Interviewer: A proline set in a helix stands out at this site, offering an exposed ring for aromatic side chains to lean on. It belongs to the ribonuclease P protein component from a Calditrichota bacterium.

The target sequence is: MDNRPAKRFKLPRSIMIKKSGDIKYLLSRGKKISGPTVNLYLRTASEIGVAVLTPKRIGKAYQRNKMKRLIREIYRKNPTWFSGKKVIFLIKRLNADYAGLEREIGQMVQQR

The starting nanobody, numbered sequentially rather than by an antibody scheme, is: EVQLVESGGGLVQAGGSLRLSCVASGIIDSSSYMAWYRQPPGNERDWVATIYRGIPVYADSVKGRFTVSRDNAKNTLYLQMNSLEPEDTATYYCWDLYNNIWGQGTLVTVSS

Here is the predicted structure of the unmutated complex.
């Protein structure tokens, strides 16, 4: 366990996928890996990138925002899982179990 | 404020080896995410290798031939390239995620 004080690494905003065209392309043409809580959509790219999508039907805004934070933290802690790739996390249901989510996503990455 | 400078490129025969260096000018956290990319002439930039917290990952095309490593005392990222092939001909760039900076590149030409 790393007990280093104070400064945490933050993902730069430049890697957040913002353009709807990029998101639509990845959802339609990316490699899909399905899990119980989340789907991954991946493609090889010239830069890494990440987006987390939370459809309104899965819960209220604060619940969806919590899911986004959990998934971004999992990404931040495991950035080499997606080296050389852009990835979309599509959240299918609420699940606040960080360790379970991390295990789920890690197993999905190994299956690709 | 932080700059990355690659060196070690040159002309080499197929089957040969080269060691690339990327020296950072400024403070880069020893646990930061650093990567090598390459841009073949007339093509898009491709991911080569990443090192994060001492753990390397590689693109399939270079596994077993290339080794990425980092010397934190010298603030330097290395790429040892063995069994070079003409398809490895490219300008090689180092990249630091958290500062989102690229080096200027170093040209590697592999002749048959």
């Amino acid at each position: 366990m790393d007990n280093r004080p104070a400064k945490r690494f933050k993902l730069p905003r430049s890697i957040m996928i913002k353009k709807s065209g990029d998101i639509k392309y990845l959802l339609s043409r990316g490699k899909k890996i399905s899990g119980p809580t989340v789907n991954l959509y991946l493609r090889t790219a010239s830069e890494i990138g990440v987006a987390v999508l939370t459809p309104k039907r899965i819960g209220k805004a604060y619940q969806r925002n919590k899911m986004k934070r959990l998934i971004r933290e999992i990404y931040r802690k495991n950035p080499t899982w997606f080296s050389g790739k852009k990835v979309i996390f599509l959240i299918k249901r609420l699940n606040a179990d960080y360790a379970g989510l991390e295990r789920e996503i890690g197993q999905m990455v190994q299956q690709r | 404020e932080v700059q990355l400078v690659e060196s070690g490129g040159g002309l080499v025969q197929a089957g040969g080896s080269l060691r690339l260096s990327c020296v950072a000018s400024g403070i880069i956290d020893s646990s930061s995410y650093m990567a090598w990319y390459r841009q073949p002439p007339g093509n898009e930039r491709d991911w080569v290798a990443t090192i994060y917290r001492g753990i390397p990952v590689y693109a399939d095309s270079v596994k077993g031939r290339f080794t990425v490593s980092r010397d934190n005392a010298k603030n330097t990222l290395y790429l040892q390239m063995n069994s070079l092939e003409p398809e490895d001909t490219a300008t090689y760039y180092c990249w630091d995620l958290y500062n989102n900076i690229w080096g200027q590149g170093t040209l590697v030409t592999v002749s048959s």

How do they meet?

Designer: Every structure and outcome here is computed by a model, so each is plausible but unconfirmed by experiment. The proline is the target's Pro79, and the binder's Tyr33 and Tyr52 rest against it and Thr80. The binder's CDR3 reaches across to the target's Phe9, Pro12, Ser14, Ile15 and Ile48, while framework Arg45 forms a salt bridge with the target's Glu47.

Interviewer: The first round is L97I, in CDR3. What happens?

Designer: It is a large predicted loss. The binder's Leu97 lies against the target's Pro12 and Ile15, but with isoleucine the model cannot place the nanobody reliably. Isoleucine branches closer to the backbone, so shape may matter here as well as hydrophobicity.

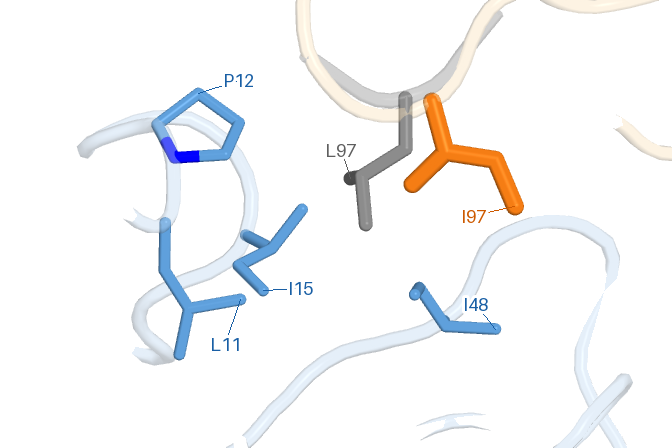
L97I overlaid on the earlier pose near Pro12 and Ile15, with the old side chain gray, the new one orange and target residues blue. Only one of the repeated predictions is pictured each time, with dashes for its possible hydrogen bonds; a bond that most other predictions lack is treated as absent in the text.

Interviewer: What about Y52H/I55V, both in CDR2?

Designer: That pair is far inferior by the score. Tyr52 covers the target's Pro79 and Thr80, whereas Ile55 has no lasting contact. Histidine offers a smaller, more polar ring, but the variant has no dependable pose, and neither mutation can be blamed alone.

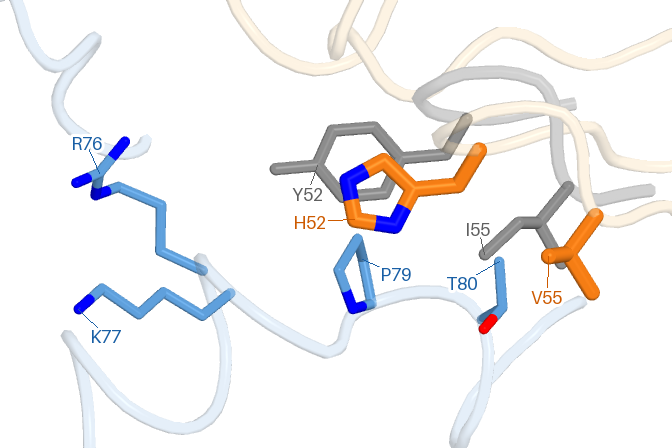
Y52H/I55V with the target's Lys77, Pro79 and Thr80.

Interviewer: And T50H/W95Q?

Designer: It is predicted to be severely damaging. In the baseline, CDR2's Thr50 hydrogen-bonds to the target's Ser83, and CDR3's Trp95 leans on its Ile48. Histidine may crowd the first spot, and glutamine may be too polar for the second. The uncertain docking leaves both possibilities open.

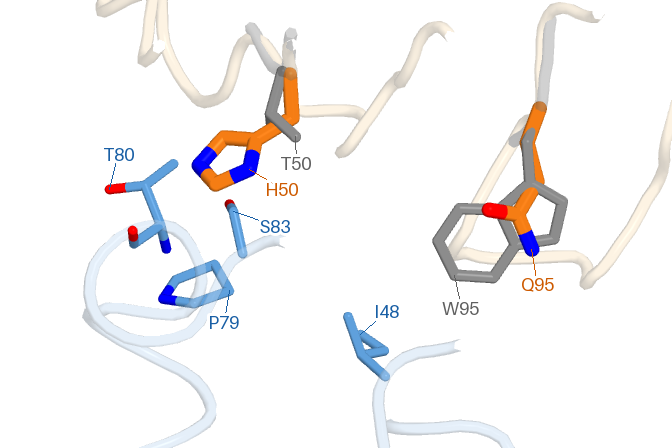
T50H/W95Q overlaid on the earlier pose, with the target's Ile48 and Ser83.

Interviewer: How does CDR3 take L97F/Y98N?

Designer: With a large predicted loss. A rigid ring replaces the leucine beside the target's Pro12 and Ile15, while a small amide replaces the tyrosine against its Phe9. Either could spoil the fit, and no convincing arrangement emerges.

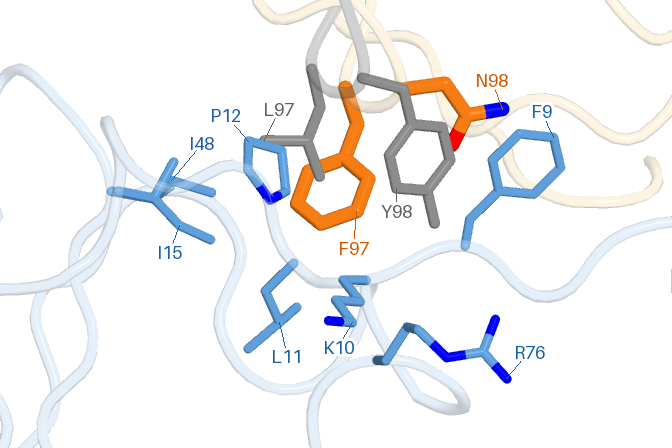
L97F/Y98N with the target's Phe9, Pro12 and Ile15.

Interviewer: Where does Y33L/L97W/Y98D land?

Designer: Far below the baseline by the score, with no settled pose. CDR1's Tyr33 both covers the target's Pro79 and Thr80 and hydrogen-bonds to its Ser83, a bond leucine's side chain cannot make. Tryptophan also adds bulk near Ile15, and aspartate removes the ring against Phe9, so there are several possible causes.

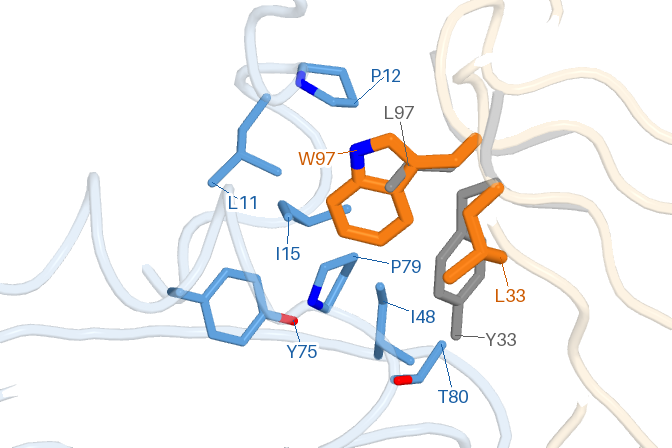
Y33L and L97W overlaid on the earlier pose, with the target's Ile15, Pro79 and Thr80.

Interviewer: S31F/Y52F/L97S changes all three CDRs. What comes of it?

Designer: A heavy predicted loss. The binder's Ser31 only grazes the target's Phe9, and Phe52 retains the ring that sits on Pro79. Serine at 97 gives up the hydrophobic side chain facing Pro12 and Ile15. That makes it a suspect, though the docking is unreliable and nothing isolates it.

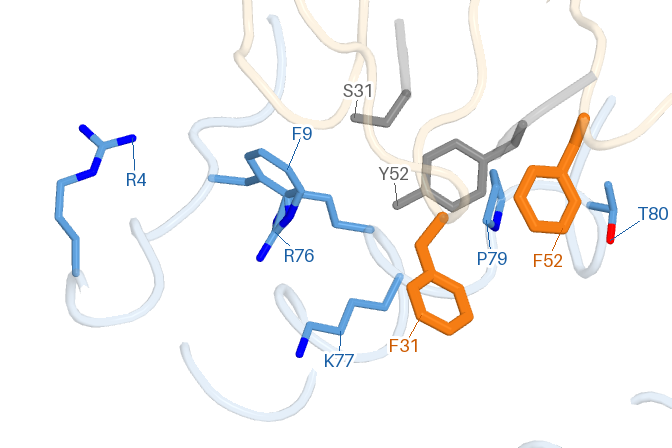
S31F and Y52F with the target's Phe9, Pro79 and Thr80.

Interviewer: What does T50G/I55V do?

Designer: It gives a large predicted gain and becomes the baseline. Gly50 gives up threonine's hydrogen bond to the target's Ser83, and Val55, like the isoleucine, makes no lasting contact.

The rest of the interface shifts. The binder's Tyr52 now reaches Lys77, and its Leu97 leaves Pro12 and Ile15. Arg45 trades its salt bridge with Glu47 for packing against the target's Ser46 and a hydrogen bond to that residue's backbone. Removing the threonine may let the surfaces settle differently, although this round cannot divide the credit between the mutations.

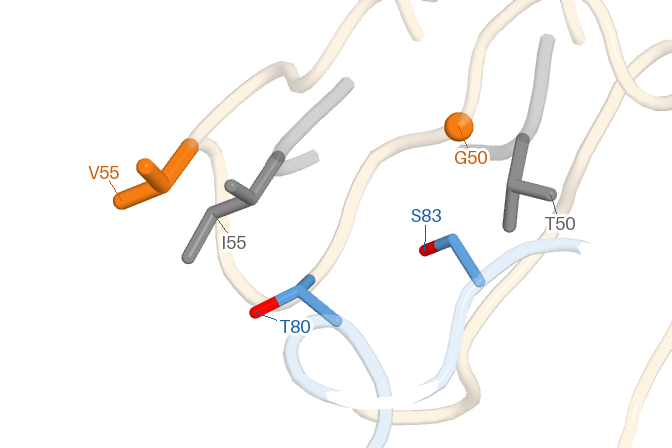
T50G/I55V with the target's Thr80 and Ser83.

Interviewer: On that baseline, what is the effect of Y52H alone?

Designer: It is predicted to be advantageous, and it is carried forward. Tyrosine spans the target's Lys77, Pro79 and Thr80, while histidine touches only Pro79. The binder's Arg45 also stops packing on Ser46, so the contacts do not explain the gain. This design differs from the round two variant only by Gly50, which suggests that the glycine matters, at least alongside His52 and Val55.

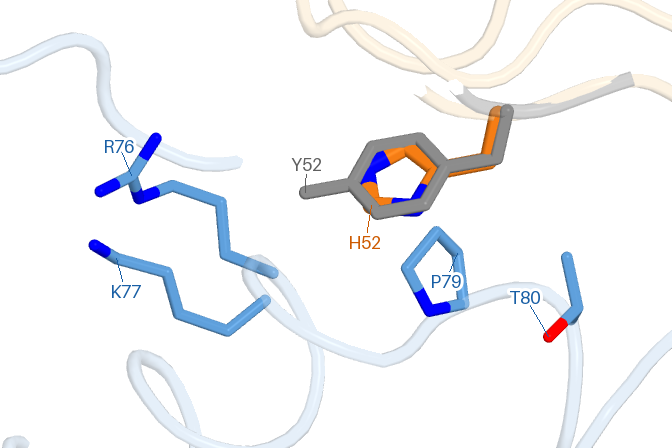
Y52H with the target's Lys77, Pro79 and Thr80.

Interviewer: And L97I in this setting?

Designer: Again it is far inferior by the score. Leu97 now nestles among the target's Leu11, Tyr75 and Pro79, and isoleucine leaves the model without a trustworthy pose. Two such results in different surroundings suggest that leucine's particular shape is important.

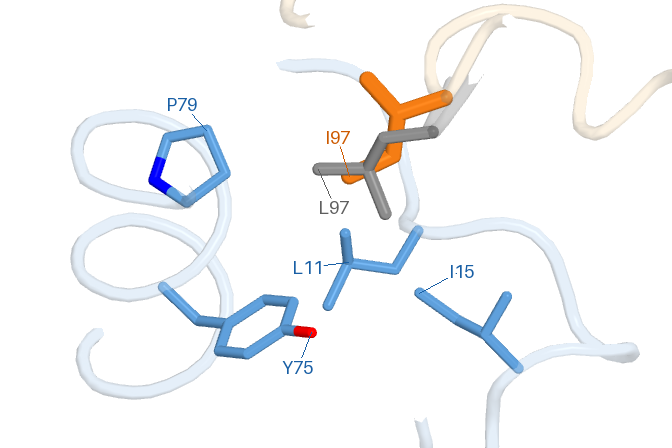
L97I with the target's Leu11, Tyr75 and Pro79.

Interviewer: Further along CDR3, how does N100T fare?

Designer: It is a predicted loss, so asparagine stays. Asn100 hydrogen-bonds to the target's Ser14 and lies against Pro12 and Ile15. Threonine keeps the first two contacts but loses Ile15, perhaps because it is shorter.

Elsewhere, the binder's Leu97 moves from Leu11 and Pro79 toward Ile15, Tyr33 picks up Ile48, and Arg45 loses its bond to the Ser46 backbone. The cost may be spread across the interface.

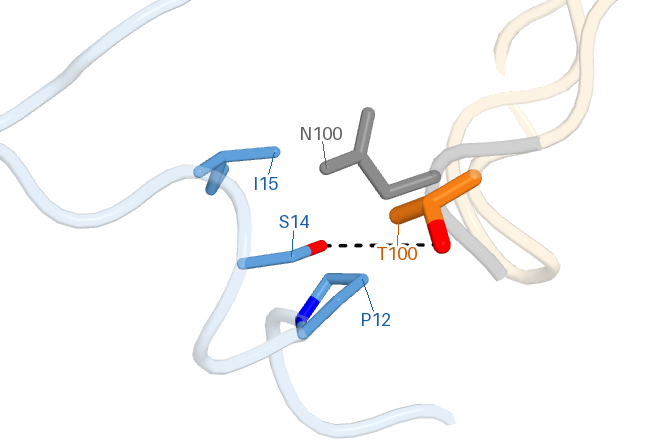
N100T with the target's Pro12, Ser14 and Ile15.

Interviewer: What about S31D in CDR1?

Designer: It is predicted to be tolerated, with no real change, and is not adopted. Ser31 has no regular partner, and aspartate only brushes the target's Arg76, while the binder's Leu97 loses Leu11. The opposite charges apparently meet too loosely to help.

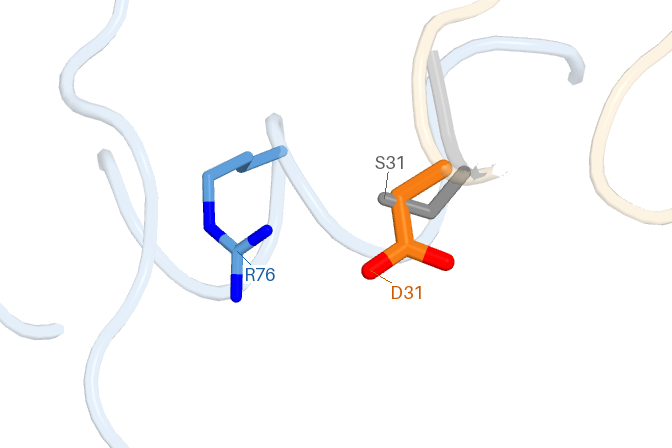
S31D with the target's Arg76.

Interviewer: How does D29E/Y33W/Y98L compare?

Designer: It is predicted to be very damaging, and the pose becomes uncertain. The binder's Asp29 hardly reaches Phe9, but both tyrosines are well engaged. Tyr33 bonds to the target's Ser83 beside Pro79 and Thr80, where tryptophan may be too bulky. Tyr98 touches Phe9 and both packs against and hydrogen-bonds to Arg76, a bond leucine cannot supply. Their separate effects are unknown.

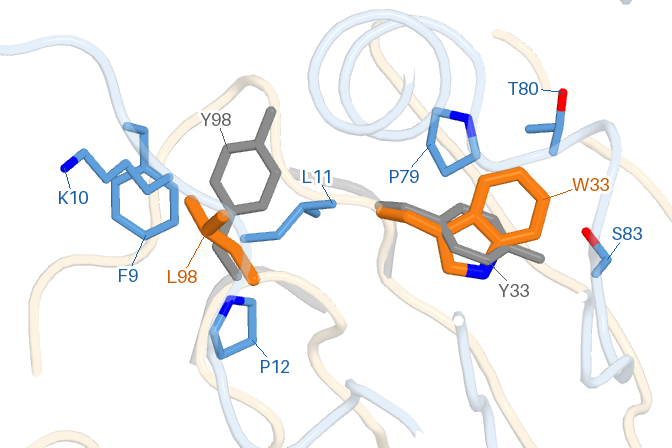
Y33W and Y98L overlaid on the earlier pose, with the target's Phe9, Pro79, Thr80 and Ser83.

Interviewer: And D29S by itself?

Designer: It is level by the score, so Asp29 remains. Serine sits against the target's Phe9, which aspartate only skims. This CDR1 position seems peripheral, with little riding on its charge.

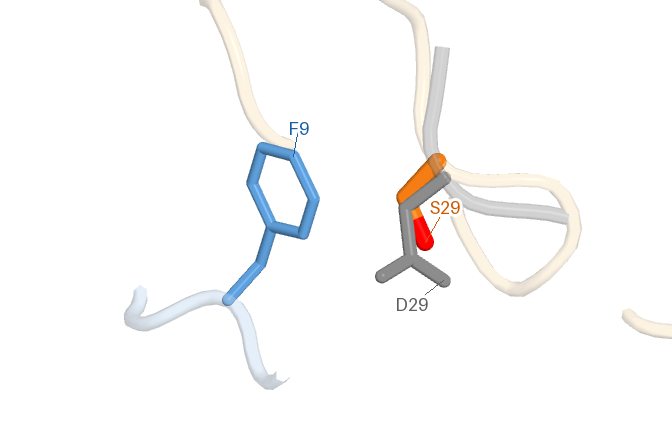
D29S with the target's Phe9.

Interviewer: What happens with Y98I alone?

Designer: There is neither a predicted gain nor a loss, and the baseline keeps tyrosine. Isoleucine holds on to the target's Phe9 but gives up both the packing and the hydrogen bond with Arg76. The binder's Leu97 also swaps Leu11 for Ile15. In this background, the Arg76 interaction appears dispensable.

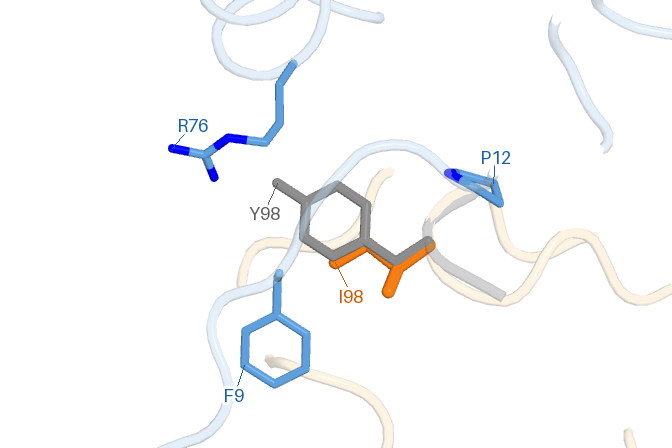
Y98I with the target's Phe9 and Arg76.

Interviewer: What does S31D/H52F/N99R bring?

Designer: A predicted gain, and all three mutations join the baseline. Phe52 spreads over the target's Lys77, Pro79 and Thr80, where histidine meets only the proline. Neither Asp31 nor CDR3's Arg99 finds a regular partner, just as before the change. The binder's Arg45 regains its packing on Ser46, while its Arg53 comes near the target's Arg76, a potentially repulsive pairing.

Phenylalanine is a plausible contributor, but it is not isolated. Tyrosine covers the same residues yet is inferior to histidine in round eight, so coverage alone cannot be the explanation.

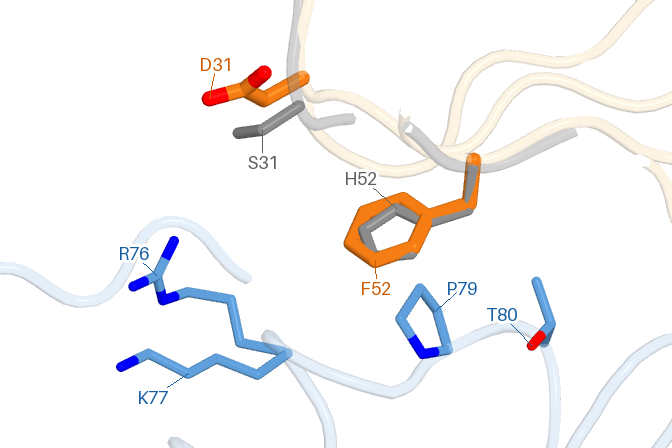
H52F and S31D with the target's Arg76, Lys77, Pro79 and Thr80.

Interviewer: How do the CDR3 mutations W95F/L97W do?

Designer: They are far inferior by the score, with no reliable docking. The ring against the target's Ile48 shrinks, while the leucine now between its Ile15 and Pro79 becomes much bulkier. Crowding at 97 would fit the other results there, but the smaller ring could also contribute.

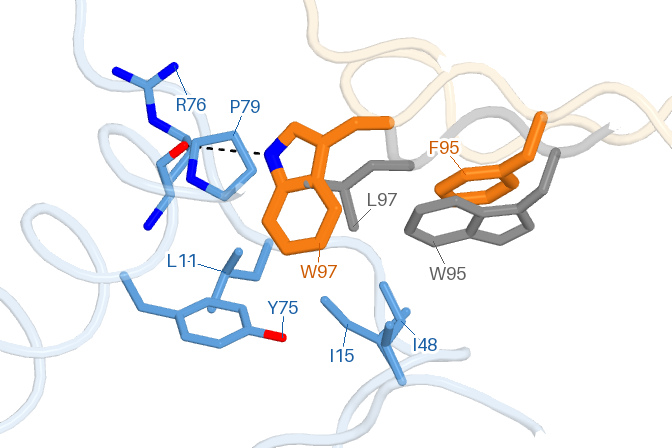
W95F/L97W with the target's Ile15, Ile48 and Pro79.

Interviewer: And V57N/Y98I?

Designer: That is a large predicted loss, and the baseline stands. In CDR2, Asn57 keeps valine's contact with the target's Thr80 and adds hydrogen bonds to that residue's backbone and to Ser83. Ile98 abandons Arg76 for Phe9. The binder's Arg45 also loses its packing on Ser46, and framework Trp102 leaves Glu47.

Since Y98I is neutral earlier, suspicion falls on asparagine, whose new bonds may not repay the cost of shedding water. The background has changed, however, so Tyr98 could matter more now.

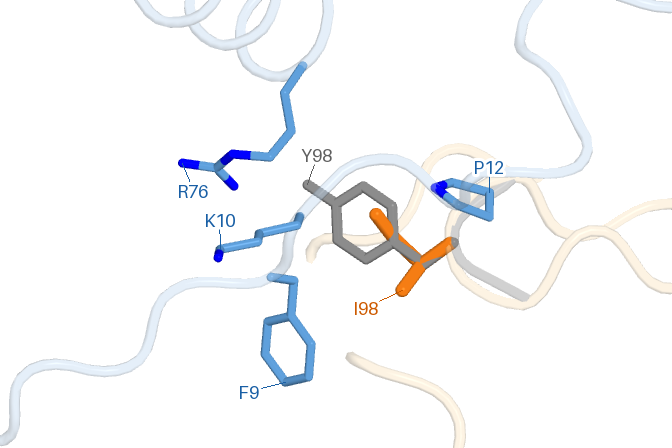
Y98I with the target's Phe9 and Arg76.

Interviewer: Which design is best overall?

Designer: The one from round fifteen, which carries S31D/T50G/Y52F/I55V/N99R relative to the start. It is far superior to the start by the score, and its interface is modelled with confidence.

Its sequence is: EVQLVESGGGLVQAGGSLRLSCVASGIIDSDSYMAWYRQPPGNERDWVAGIFRGVPVYADSVKGRFTVSRDNAKNTLYLQMNSLEPEDTATYYCWDLYRNIWGQGTLVTVSS

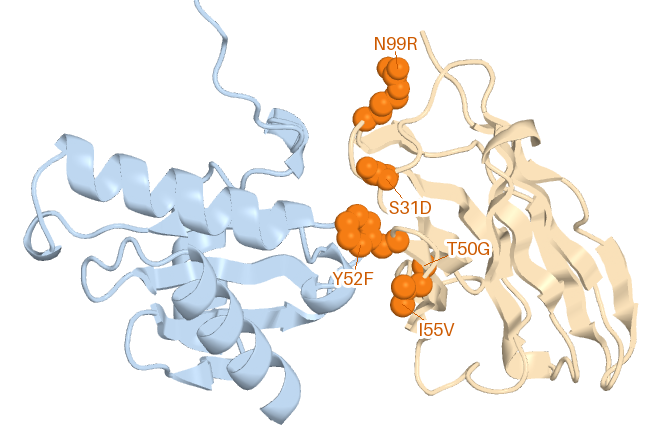
The whole final complex, with the target pale blue, the binder pale orange and side chains that differ from the start as orange spheres.

Interviewer: So what does this target want from a binder?

Designer: The predictions favor rings around the target's Pro79 and Thr80, supplied by Phe52 and by Tyr33, which also bonds to Ser83. Nearby, they favor Gly50, adopted together with Val55, and a nonpolar Val57 against Thr80.

In CDR3, the preferred design has Trp95 on Ile48, Leu97 between Ile15 and Pro79, and Asn100 bonding to Ser14 while touching Pro12 and Ile15. Tyr98 engages Arg76, though isoleucine is tolerated there in one background. The framework contributes too, with Arg45 at the target's Ser46, Trp47 at Ser83 and Gly84, and Trp102 at Glu47.

Above all, the predictions argue against replacing Leu97, since every variant that does so loses a dependable pose. They also discourage threonine at 100 and, less directly, changes to Tyr33 or Trp95. Extra hydrogen bonds are no guarantee of a predicted gain, and overall fit appears to matter more.